# Antibody substitutions against an Aphanomyces astaci Myb-like protein

The target is a Myb-like domain-containing protein from Aphanomyces astaci.

Target sequence: MATPTKRRNFTEEEDIMLLQQVTLEMPFQARRGQVMERWAEVASGLNTADEFRRTDIDAKKACNHFILLLDAHRKDNN

Starting Fv, with heavy (HC) and light (LC) chains each numbered sequentially: VH: EVQLVESGGGLVQPGGSLRLSCAASGFTISYIEMHWVRQAPGKGLEWVAGIDTRDDDTYYADSVKGRFTISADTSKNTAYLQMNSLRAEDTAVYYCARDDRNTPPYDFYWGQGTLVTVSS VL: DIQMTQSPSSLSASVGDRVTITCRASQDIDLLLAWYQQKPGKAPKLLISWARILQSGVPSRFSGSGSGTDFTLTISSLQPEDFATYYCQQRFGTTLTFGQGTKVEIK

Computed backbone of the complex, before any changes:
């Protein structure tokens, strides 16, 4: 049985950096068919920031985590 | 209130042409996508065409490329589907839809549809 | 084009049942999937966007899960108003293809 790849949760500071990078790159304004390419730019910006200190973020992880944060926020606001 | 009202459907012979209109109210169609989706009687949904009103970039299903043209007139707040060289298999209810991708979770908001019948 | 295959094509269920509908994409589409409900003679209605985000006004008994190629819509306790046809739609490509639909019928 294969062991899952090691993974850690985003810290509150990493969440803020993700939200800042999303605001900078605006991935939801990408042209049709290029949304995940814009999320790759979000991930690249995070991976090159010294303060972020993670090297395991790609477009999919950045997008997935942002959607998780957005869904949690919507439930709070009802 | 957001509304989309399709019009222009009707009976047409094979090889004929028809232009559908989708009048939007309660929002402007600037800086969004407008789409057409059809549903043949008793069948599932088939996406037909889309337009990004930011730059009028257009996208088509293979089944309609070269025959159908989607357009938008932001001054009239209306999207259009020009259908040429119509075939019996184009018979369907045609829905227009708005897609506001600026903020999740907005995906398609649908009109009520207009019927196109292509028959001899 | 990205093909979307729904399973099952139809099912029969009773009020109160847990219903699970699956959707498989022919390639990885990340989270770019929506679920719609359609009743006869009506336009489709958006239920879930981005595979898991419930639309405002949609009952909490609906939920979505999955990413990549395999996605699931779940109705935790089926209600009379839930008898309808359900469609998934991929939103990854430049074309926005739908699954063939799943008809949920009264048992």
């Amino acid at each position: 049985m294969a062991t899952p790849t090691k993974r850690r949760n985003f810290t509150e500071e990493e969440d803020i950096m993700l939200l800042q990078q999303v605001t900078l790159e605006m991935p939801f304004q990408a042209r049709r068919g290029q949304v995940m390419e814009r999320w790759a730019e979000v991930a690249s910006g995070l991976n090159t920031a010294d303060e972020f200190r993670r090297t395991d973020i790609d477009a999919k992880k950045a997008c997935n985590h942002f959607i998780l944060l957005l869904d949690a926020h919507r439930k709070d606001n009802n | 209130e957001v509304q989309l009202v399709e019009s222009g459907g009707g009976l047409v012979q094979p090889g004929g042409s028809l232009r559908l209109s989708c009048a939007a109210s309660g929002f402007t169609i600037s800086y969004i996508e407008m789409h057409w989706v059809r549903q043949a009687p008793g069948k599932g949904l088939e996406w037909v065409a889309g337009i990004d009103t930011r730059d009028d970039d257009t996208y088509y299903a293979d089944s309609v490329k070269g025959r159908f043209t989607i357009s938008a007139d932001t001054s009239k707040n209306t999207a259009y589907l020009q259908m040429n060289s119509l075939r019996a298999e184009d018979t369907a209810v045609y829905y227009c839809a708005r897609d506001d991708r600026n903020t999740p979770p907005y995906d398609f908001y649908w009109g009520q549809g207009t019927l196109v019948t292509v028959s001899s | 084009d990205i093909q979307m295959t729904q399973s099952p094509s139809s099912l029969s269920a009773s009020v109160g049942d847990r219903v699970t509908i699956t959707c498989r994409a022919s390639q990885d589409i990340d989270l770019l999937l929506a679920w719609y409900q359609q009743k006869p003679g009506k336009a489709p209605k958006l239920l879930i966007s981005w595979a898991r985000i419930l639309q405002s006004g949609v009952p909490s008994r609906f939920s979505g899960s999955g990413s990549g190629t395999d996605f699931t819509l779940t109705i935790s306790s089926l209600q009379p108003e839930d008898f309808a046809t359900y469609y998934c739609q991929q939103r990854f490509g430049t074309t926005l293809t739908f699954g063939q639909g799943t008809k949920v019928e009264i048992k």

None of these antibodies has been made or assayed, so all structures and binding effects are predictions.

## LC L54Y

For binding to the target, LC L54Y is predicted to be neutral. In CDR-L2, Leu54 hydrogen-bonds through its backbone to target Arg74, whereas tyrosine lies against Asp71 and Arg74. The exchange appears roughly even, and the starting design is retained.

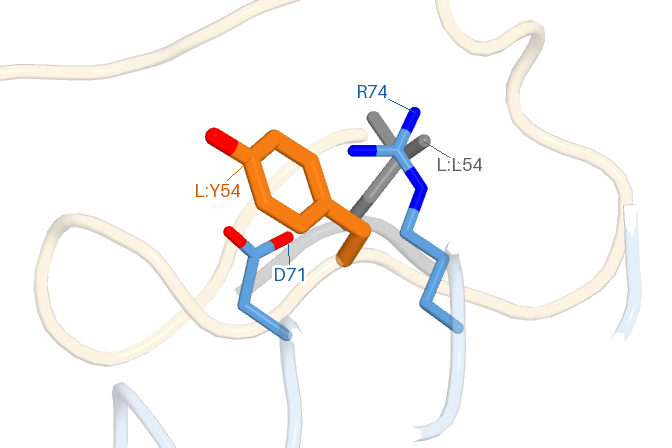
LC L54Y beside target Asp71 and Arg74, with the old binder laid onto the new pose (old side chain gray, new orange, target blue). These views use one predicted model apiece and draw its polar contacts as dashes; the discussion ignores those that don't recur across predictions.

## HC E33H and Y59V, LC L31K and L32D

With HC E33H and Y59V plus LC L31K and L32D, predicted binding moves sharply downward. Originally, HC Glu33 forms a salt bridge with target Arg32, and HC Tyr59 rests against that arginine. LC Leu31 covers target Asn64 and Ile67, while LC Leu32 covers Val35 and Met36.

The variant cannot be placed reliably on the target. Removing an acid from beside Arg32 and putting charges against largely nonpolar surfaces could both contribute. None of the substitutions is kept.

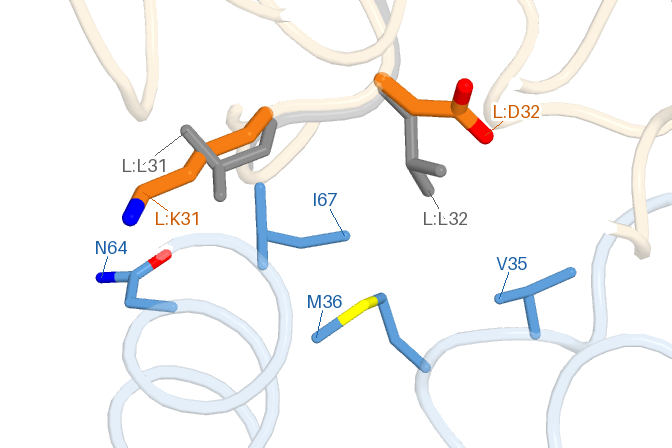
LC L31K and L32D laid onto the earlier pose, with target Val35, Met36, Asn64 and Ile67.

## HC E33A, LC R91Q

The model suggests that HC E33A with LC R91Q hinders recognition of the target. LC Arg91, in CDR-L3, makes a backbone hydrogen bond to target Arg32 despite their like charges. Glutamine should relieve that repulsion, but alanine cannot replace the HC Glu33 salt bridge, plausibly the greater loss. No dependable binding geometry emerges, and the starting design stands.

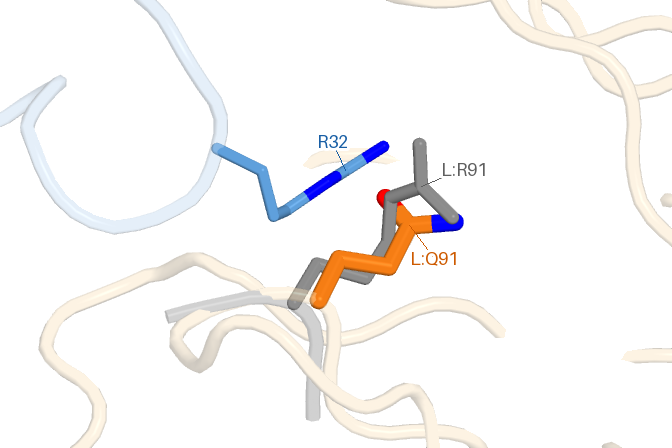
LC R91Q beside target Arg32.

## HC D55Y, LC D30N

Given HC D55Y and LC D30N, the model expects improved binding. In CDR-H2, Asp55 forms a salt bridge with target Arg31. Tyrosine instead lies along Ala30 and Arg31 and hydrogen-bonds to the Gln29 backbone, a bond HC Arg54 gives up. In CDR-L1, Asn30 stays against target Met36 and Lys60 but loses aspartate's salt bridge to the lysine.

These charge pairs thus seem dispensable, perhaps because taking charges out of water offsets their attraction. Neither substitution can be credited alone, and both enter the best design so far.

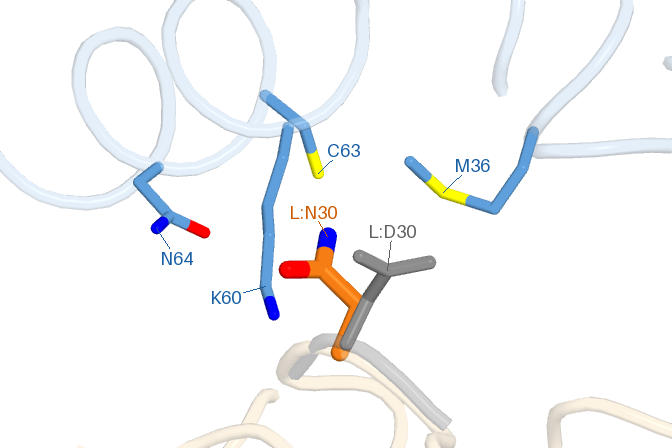
LC D30N among target Met36, Lys60, Cys63 and Asn64.

## HC Y55L, LC I53A

HC Y55L with LC I53A is predicted to disfavor complex formation. HC Leu55 still meets target Arg31 but loses the Ala30 contact and the bond to Gln29. In CDR-L2, Ile53 sits against target Ile67, Leu70, Asp71 and Arg74, whereas alanine only grazes Arg74. Reduced coverage of both the loop and the helix probably explains the decline, and the pair is dropped.

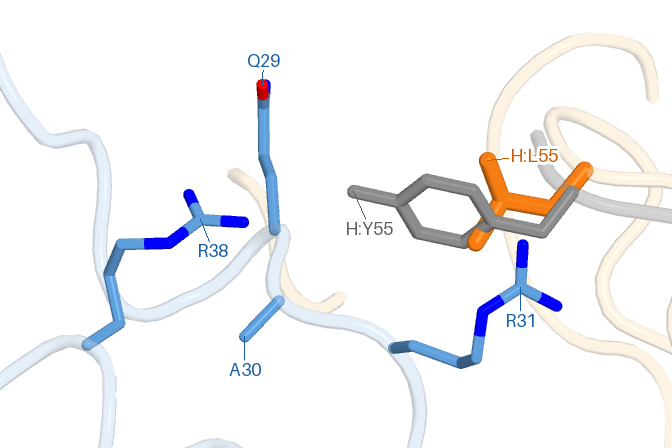
HC Y55L with target Gln29, Ala30, Arg31 and Arg38.

## HC D99E, LC L96Y

For binding, HC D99E with LC L96Y is computed to be neutral. In CDR-H3, Asp99 forms a salt bridge with target Arg32, while the longer glutamate finds no lasting partner. LC Tyr96 leans on Arg32 as leucine does. New hydrogen bonds from HC Arg54 and Asn102 to target Gln29 may compensate, or the salt bridge may contribute little. Neither change is adopted.

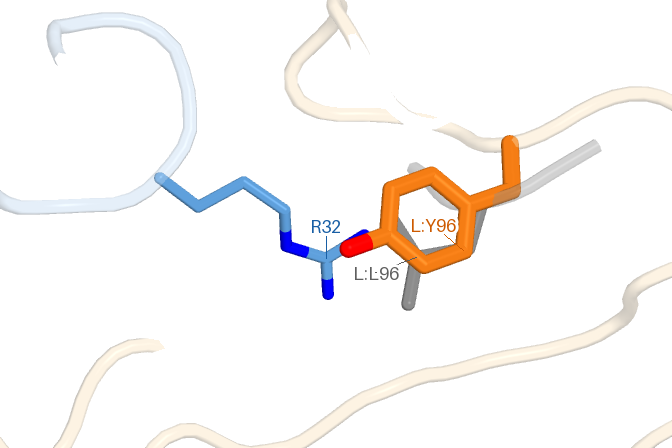
LC L96Y next to target Arg32.

## HC Y55D, R101I and Y106F, LC G93S

The predicted direction for HC Y55D, R101I and Y106F with LC G93S is downward. HC Asp55 trades tyrosine's contacts for the salt bridge to target Arg31. In CDR-H3, Ile101 loses arginine's hydrogen bonds to the target backbone at Phe28 and Ala30. HC Phe106 still touches Phe28 but lacks the hydroxyl to bond with its backbone. LC position 93 is marginal as either glycine or serine.

The combined loss of bonds to the target loop is a plausible cause, and the variant is set aside.

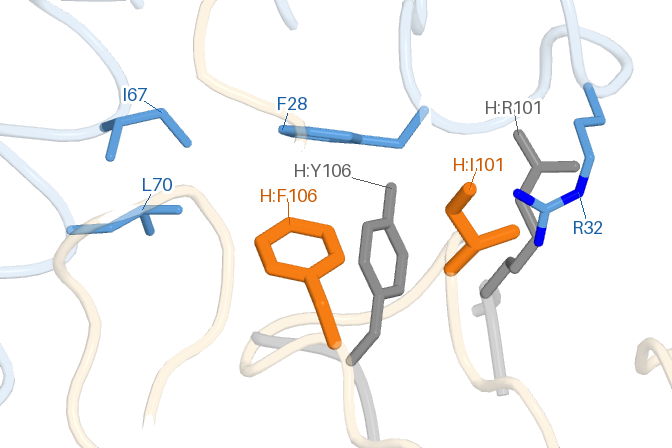
HC R101I and Y106F near target Phe28, Arg32, Ile67 and Leu70, with the old binder laid onto the new pose.

## HC Y59V, LC L54F

The model suggests that HC Y59V with LC L54F impairs recognition. In CDR-H2, Tyr59 rests against target Arg32, a contact the shorter valine does not sustain. LC Phe54 touches target Arg74 without leucine's backbone hydrogen bond. Since tyrosine is tolerated at LC position 54 in the starting design, losing HC Tyr59 is the likelier cause, although it is not isolated. Both original residues stay.

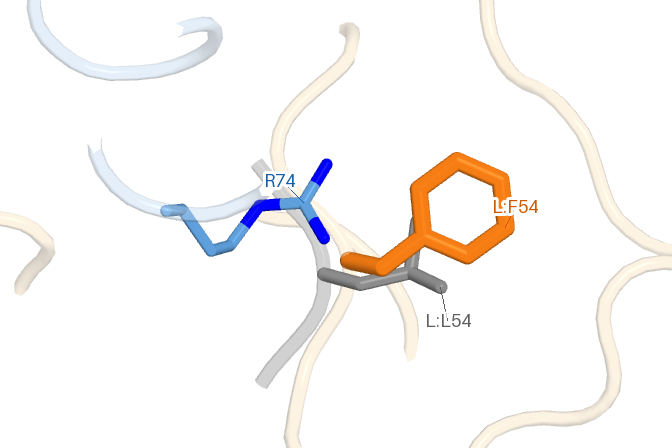
LC L54F beside target Arg74.

## HC R101V and Y106F

Given HC R101V and Y106F, expected binding is essentially unaltered. Both positions lose their hydrogen bonds to the target backbone, and Val101 only brushes target Phe28 and Arg32. However, a positive charge leaves the vicinity of Arg32, HC Phe106 reaches Leu70 as well as Phe28, and HC Arg54 bonds to the Phe28 backbone. These effects may cancel. The pair is not carried forward.

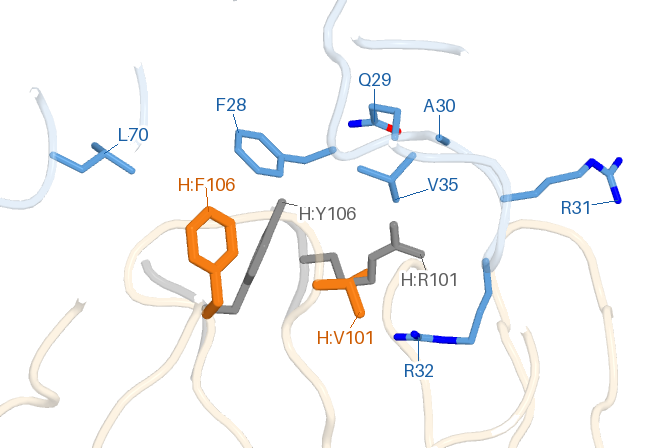
HC R101V and Y106F with target Phe28 through Arg32, Val35 and Leu70.

## HC E33K

HC E33K is predicted to strongly disfavor complex formation. Glu33, in CDR-H1, lies against target Arg32 and pairs with its charge. Lysine presumably turns that attraction into repulsion, and the model finds no convincing arrangement of the complex. This single substitution fits the declines seen in variants carrying histidine or alanine here. Glutamate stays.

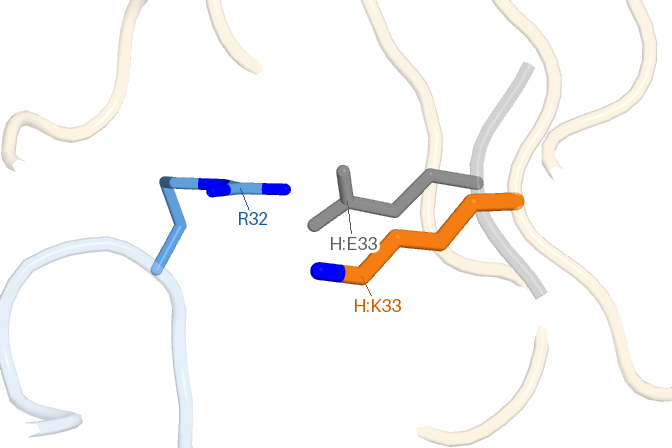
HC E33K laid onto the earlier pose beside target Arg32.

## HC Y55L and P105R, LC S56R and R91D

For binding, HC Y55L and P105R with LC S56R and R91D are predicted to be neutral overall. LC Asp91 replaces a backbone hydrogen bond to target Arg32 with a salt bridge. HC Arg105 adds packing and a hydrogen bond at target Leu70, but brings positive charge near Arg74.

Meanwhile, HC Leu55 retains only the Arg31 contact, LC Arg56 loses serine's faint touch on Arg74, and HC Tyr106 leaves target Phe28. Gains may be masked by losses, and the best design so far is unchanged.

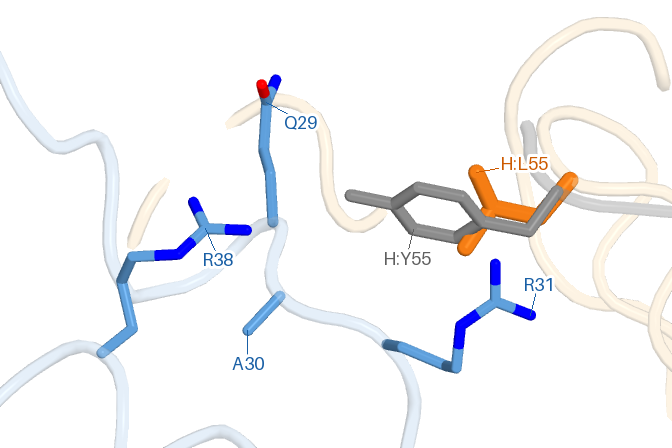
HC Y55L near target Gln29, Ala30, Arg31 and Arg38.

## HC P105Y

With HC P105Y, predicted binding moves upward. Proline at this CDR-H3 position contacts target Arg74, while tyrosine spans both Leu70 and Arg74, with no contacts lost elsewhere. A broad, uncharged ring probably suits this helical surface because it covers the leucine without repelling the arginine. The gain belongs to this substitution alone, and it joins the best design so far.

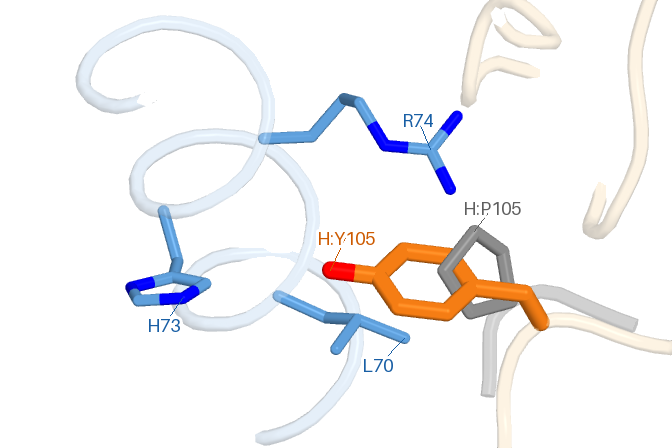
HC P105Y with target Leu70, His73 and Arg74.

## HC R54G, LC L32F

The model suggests that HC R54G with LC L32F has little effect on recognition. HC Gly54 gives up arginine's contact with target Gln29. LC Phe32 extends leucine's reach from target Val35 to Met36 and Cys63, but LC Asn30 loses Met36 while gaining a bond to Asn64, and LC Trp50 loses Cys63. The larger ring seems mostly to redistribute packing. Neither change is kept.

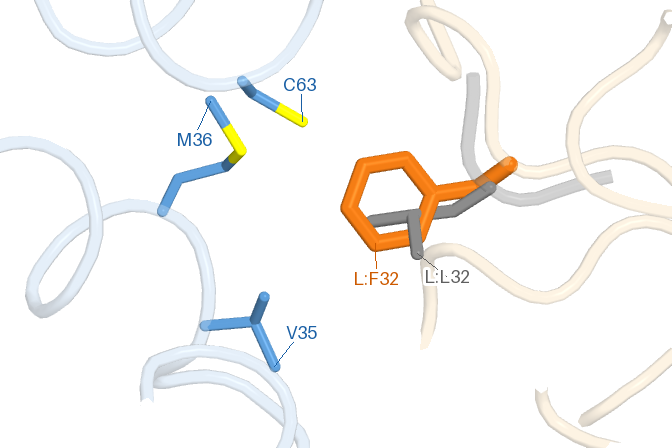
LC L32F among target Val35, Met36 and Cys63.

## HC D99R

Given HC D99R, the model expects diminished binding. Arginine gains a hydrogen bond to the target Phe28 backbone but replaces the salt bridge to Arg32 with a like charge. HC Tyr55 also loses its hold on target Gln29 and Ala30. With HC Arg101 already near Arg32, crowding of positive charge is a reasonable explanation. The variant is not adopted.

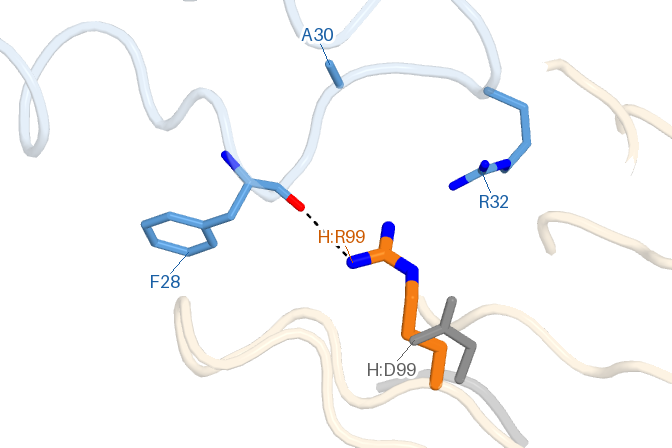
HC D99R with target Phe28, Ala30 and Arg32.

## LC N30Y, L32M, W50P and L96Y

Together, LC N30Y, L32M, W50P and L96Y are predicted to disfavor complex formation. Tyr30 and Tyr96 keep their predecessors' partners. Met32 only skims target Val35, Trp39 and Cys63, where leucine sits against Val35. In CDR-L2, Pro50 retains tryptophan's contact with target Ile67 but loses Cys63. Looser hydrophobic packing, and perhaps backbone strain from proline, could account for the decline. All are discarded.

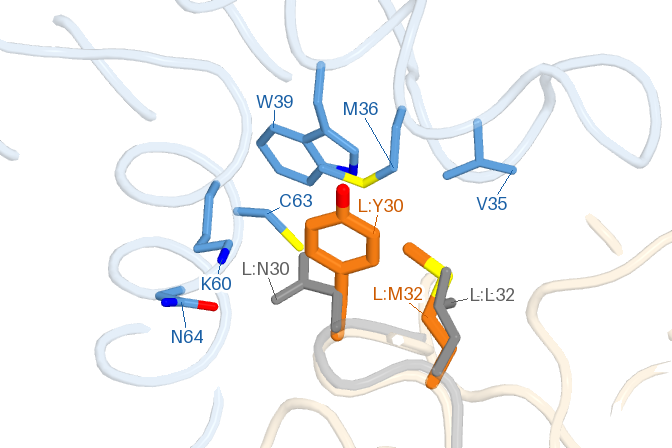
LC N30Y and L32M with target Val35, Met36, Trp39, Lys60, Cys63 and Asn64.

## HC Y55D, D99R and R101L, LC F92L

For binding, HC Y55D, D99R and R101L with LC F92L are predicted to be beneficial. HC Arg99 again bonds to the target Phe28 backbone near Arg32. This time HC Leu101 removes a neighboring positive charge, exchanging arginine's bonds to Phe28 and Ala30 for one from its own backbone to Gln29. HC Asp55 trades tyrosine's contacts for the Arg31 salt bridge, and LC Leu92 has less contact with target Met36 than phenylalanine does.

Elsewhere, HC Arg54, LC Asn30 and LC Gly93 gain hydrogen bonds to target Gln29, Asn64 and Arg32, respectively. Arginine may suit HC position 99 once position 101 is uncharged, though no variant isolates that pairing. All four substitutions are kept.

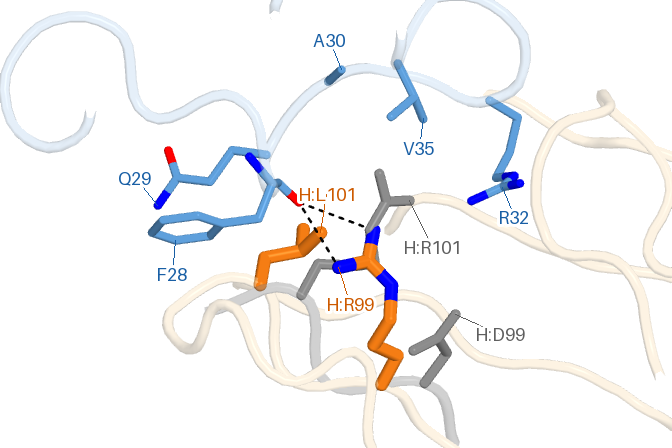
HC R101L and D99R with target Phe28, Gln29, Ala30, Arg32 and Val35.

## HC D99R, R101L and P105Y with LC D30N and F92L

The best design overall carries these five substitutions, with HC position 55 back at its original aspartate. Its predicted binding is far better than that of the starting design, and its interface is modelled with confidence.

Final sequence: VH: EVQLVESGGGLVQPGGSLRLSCAASGFTISYIEMHWVRQAPGKGLEWVAGIDTRDDDTYYADSVKGRFTISADTSKNTAYLQMNSLRAEDTAVYYCARRDLNTPYYDFYWGQGTLVTVSS VL: DIQMTQSPSSLSASVGDRVTITCRASQDINLLLAWYQQKPGKAPKLLISWARILQSGVPSRFSGSGSGTDFTLTISSLQPEDFATYYCQQRLGTTLTFGQGTKVEIK

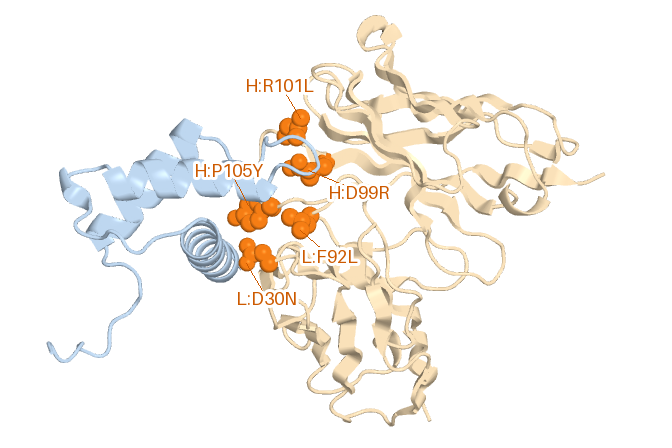
The whole final complex, with the target pale blue, the binder pale orange and side chains that differ from the start as orange spheres.

## What this target wants from a binder

The predictions most clearly favor glutamate at HC position 33, paired with target Arg32 and probably supported by the ring of HC Tyr59. The surrounding target loop offers backbone hydrogen bonds at Phe28 and Gln29. Target Arg31 accepts aspartate or tyrosine at HC position 55, depending on context, and an arginine at HC position 99 or 101 fares better than having both.

On the target helices, the predictions favor substantial uncharged side chains. The firmest case is HC Tyr105 across Leu70 and Arg74. Combined variants also point to keeping LC Ile53 and Trp50 against Ile67, and LC Leu32 against Val35. In the final model, HC Asp107 and LC Asp28 add salt bridges to target Arg74 and Lys60.

The predictions argue against replacing HC Glu33, crowding positive charge around target Arg32, and shrinking or charging the hydrophobic residues that cover the helices.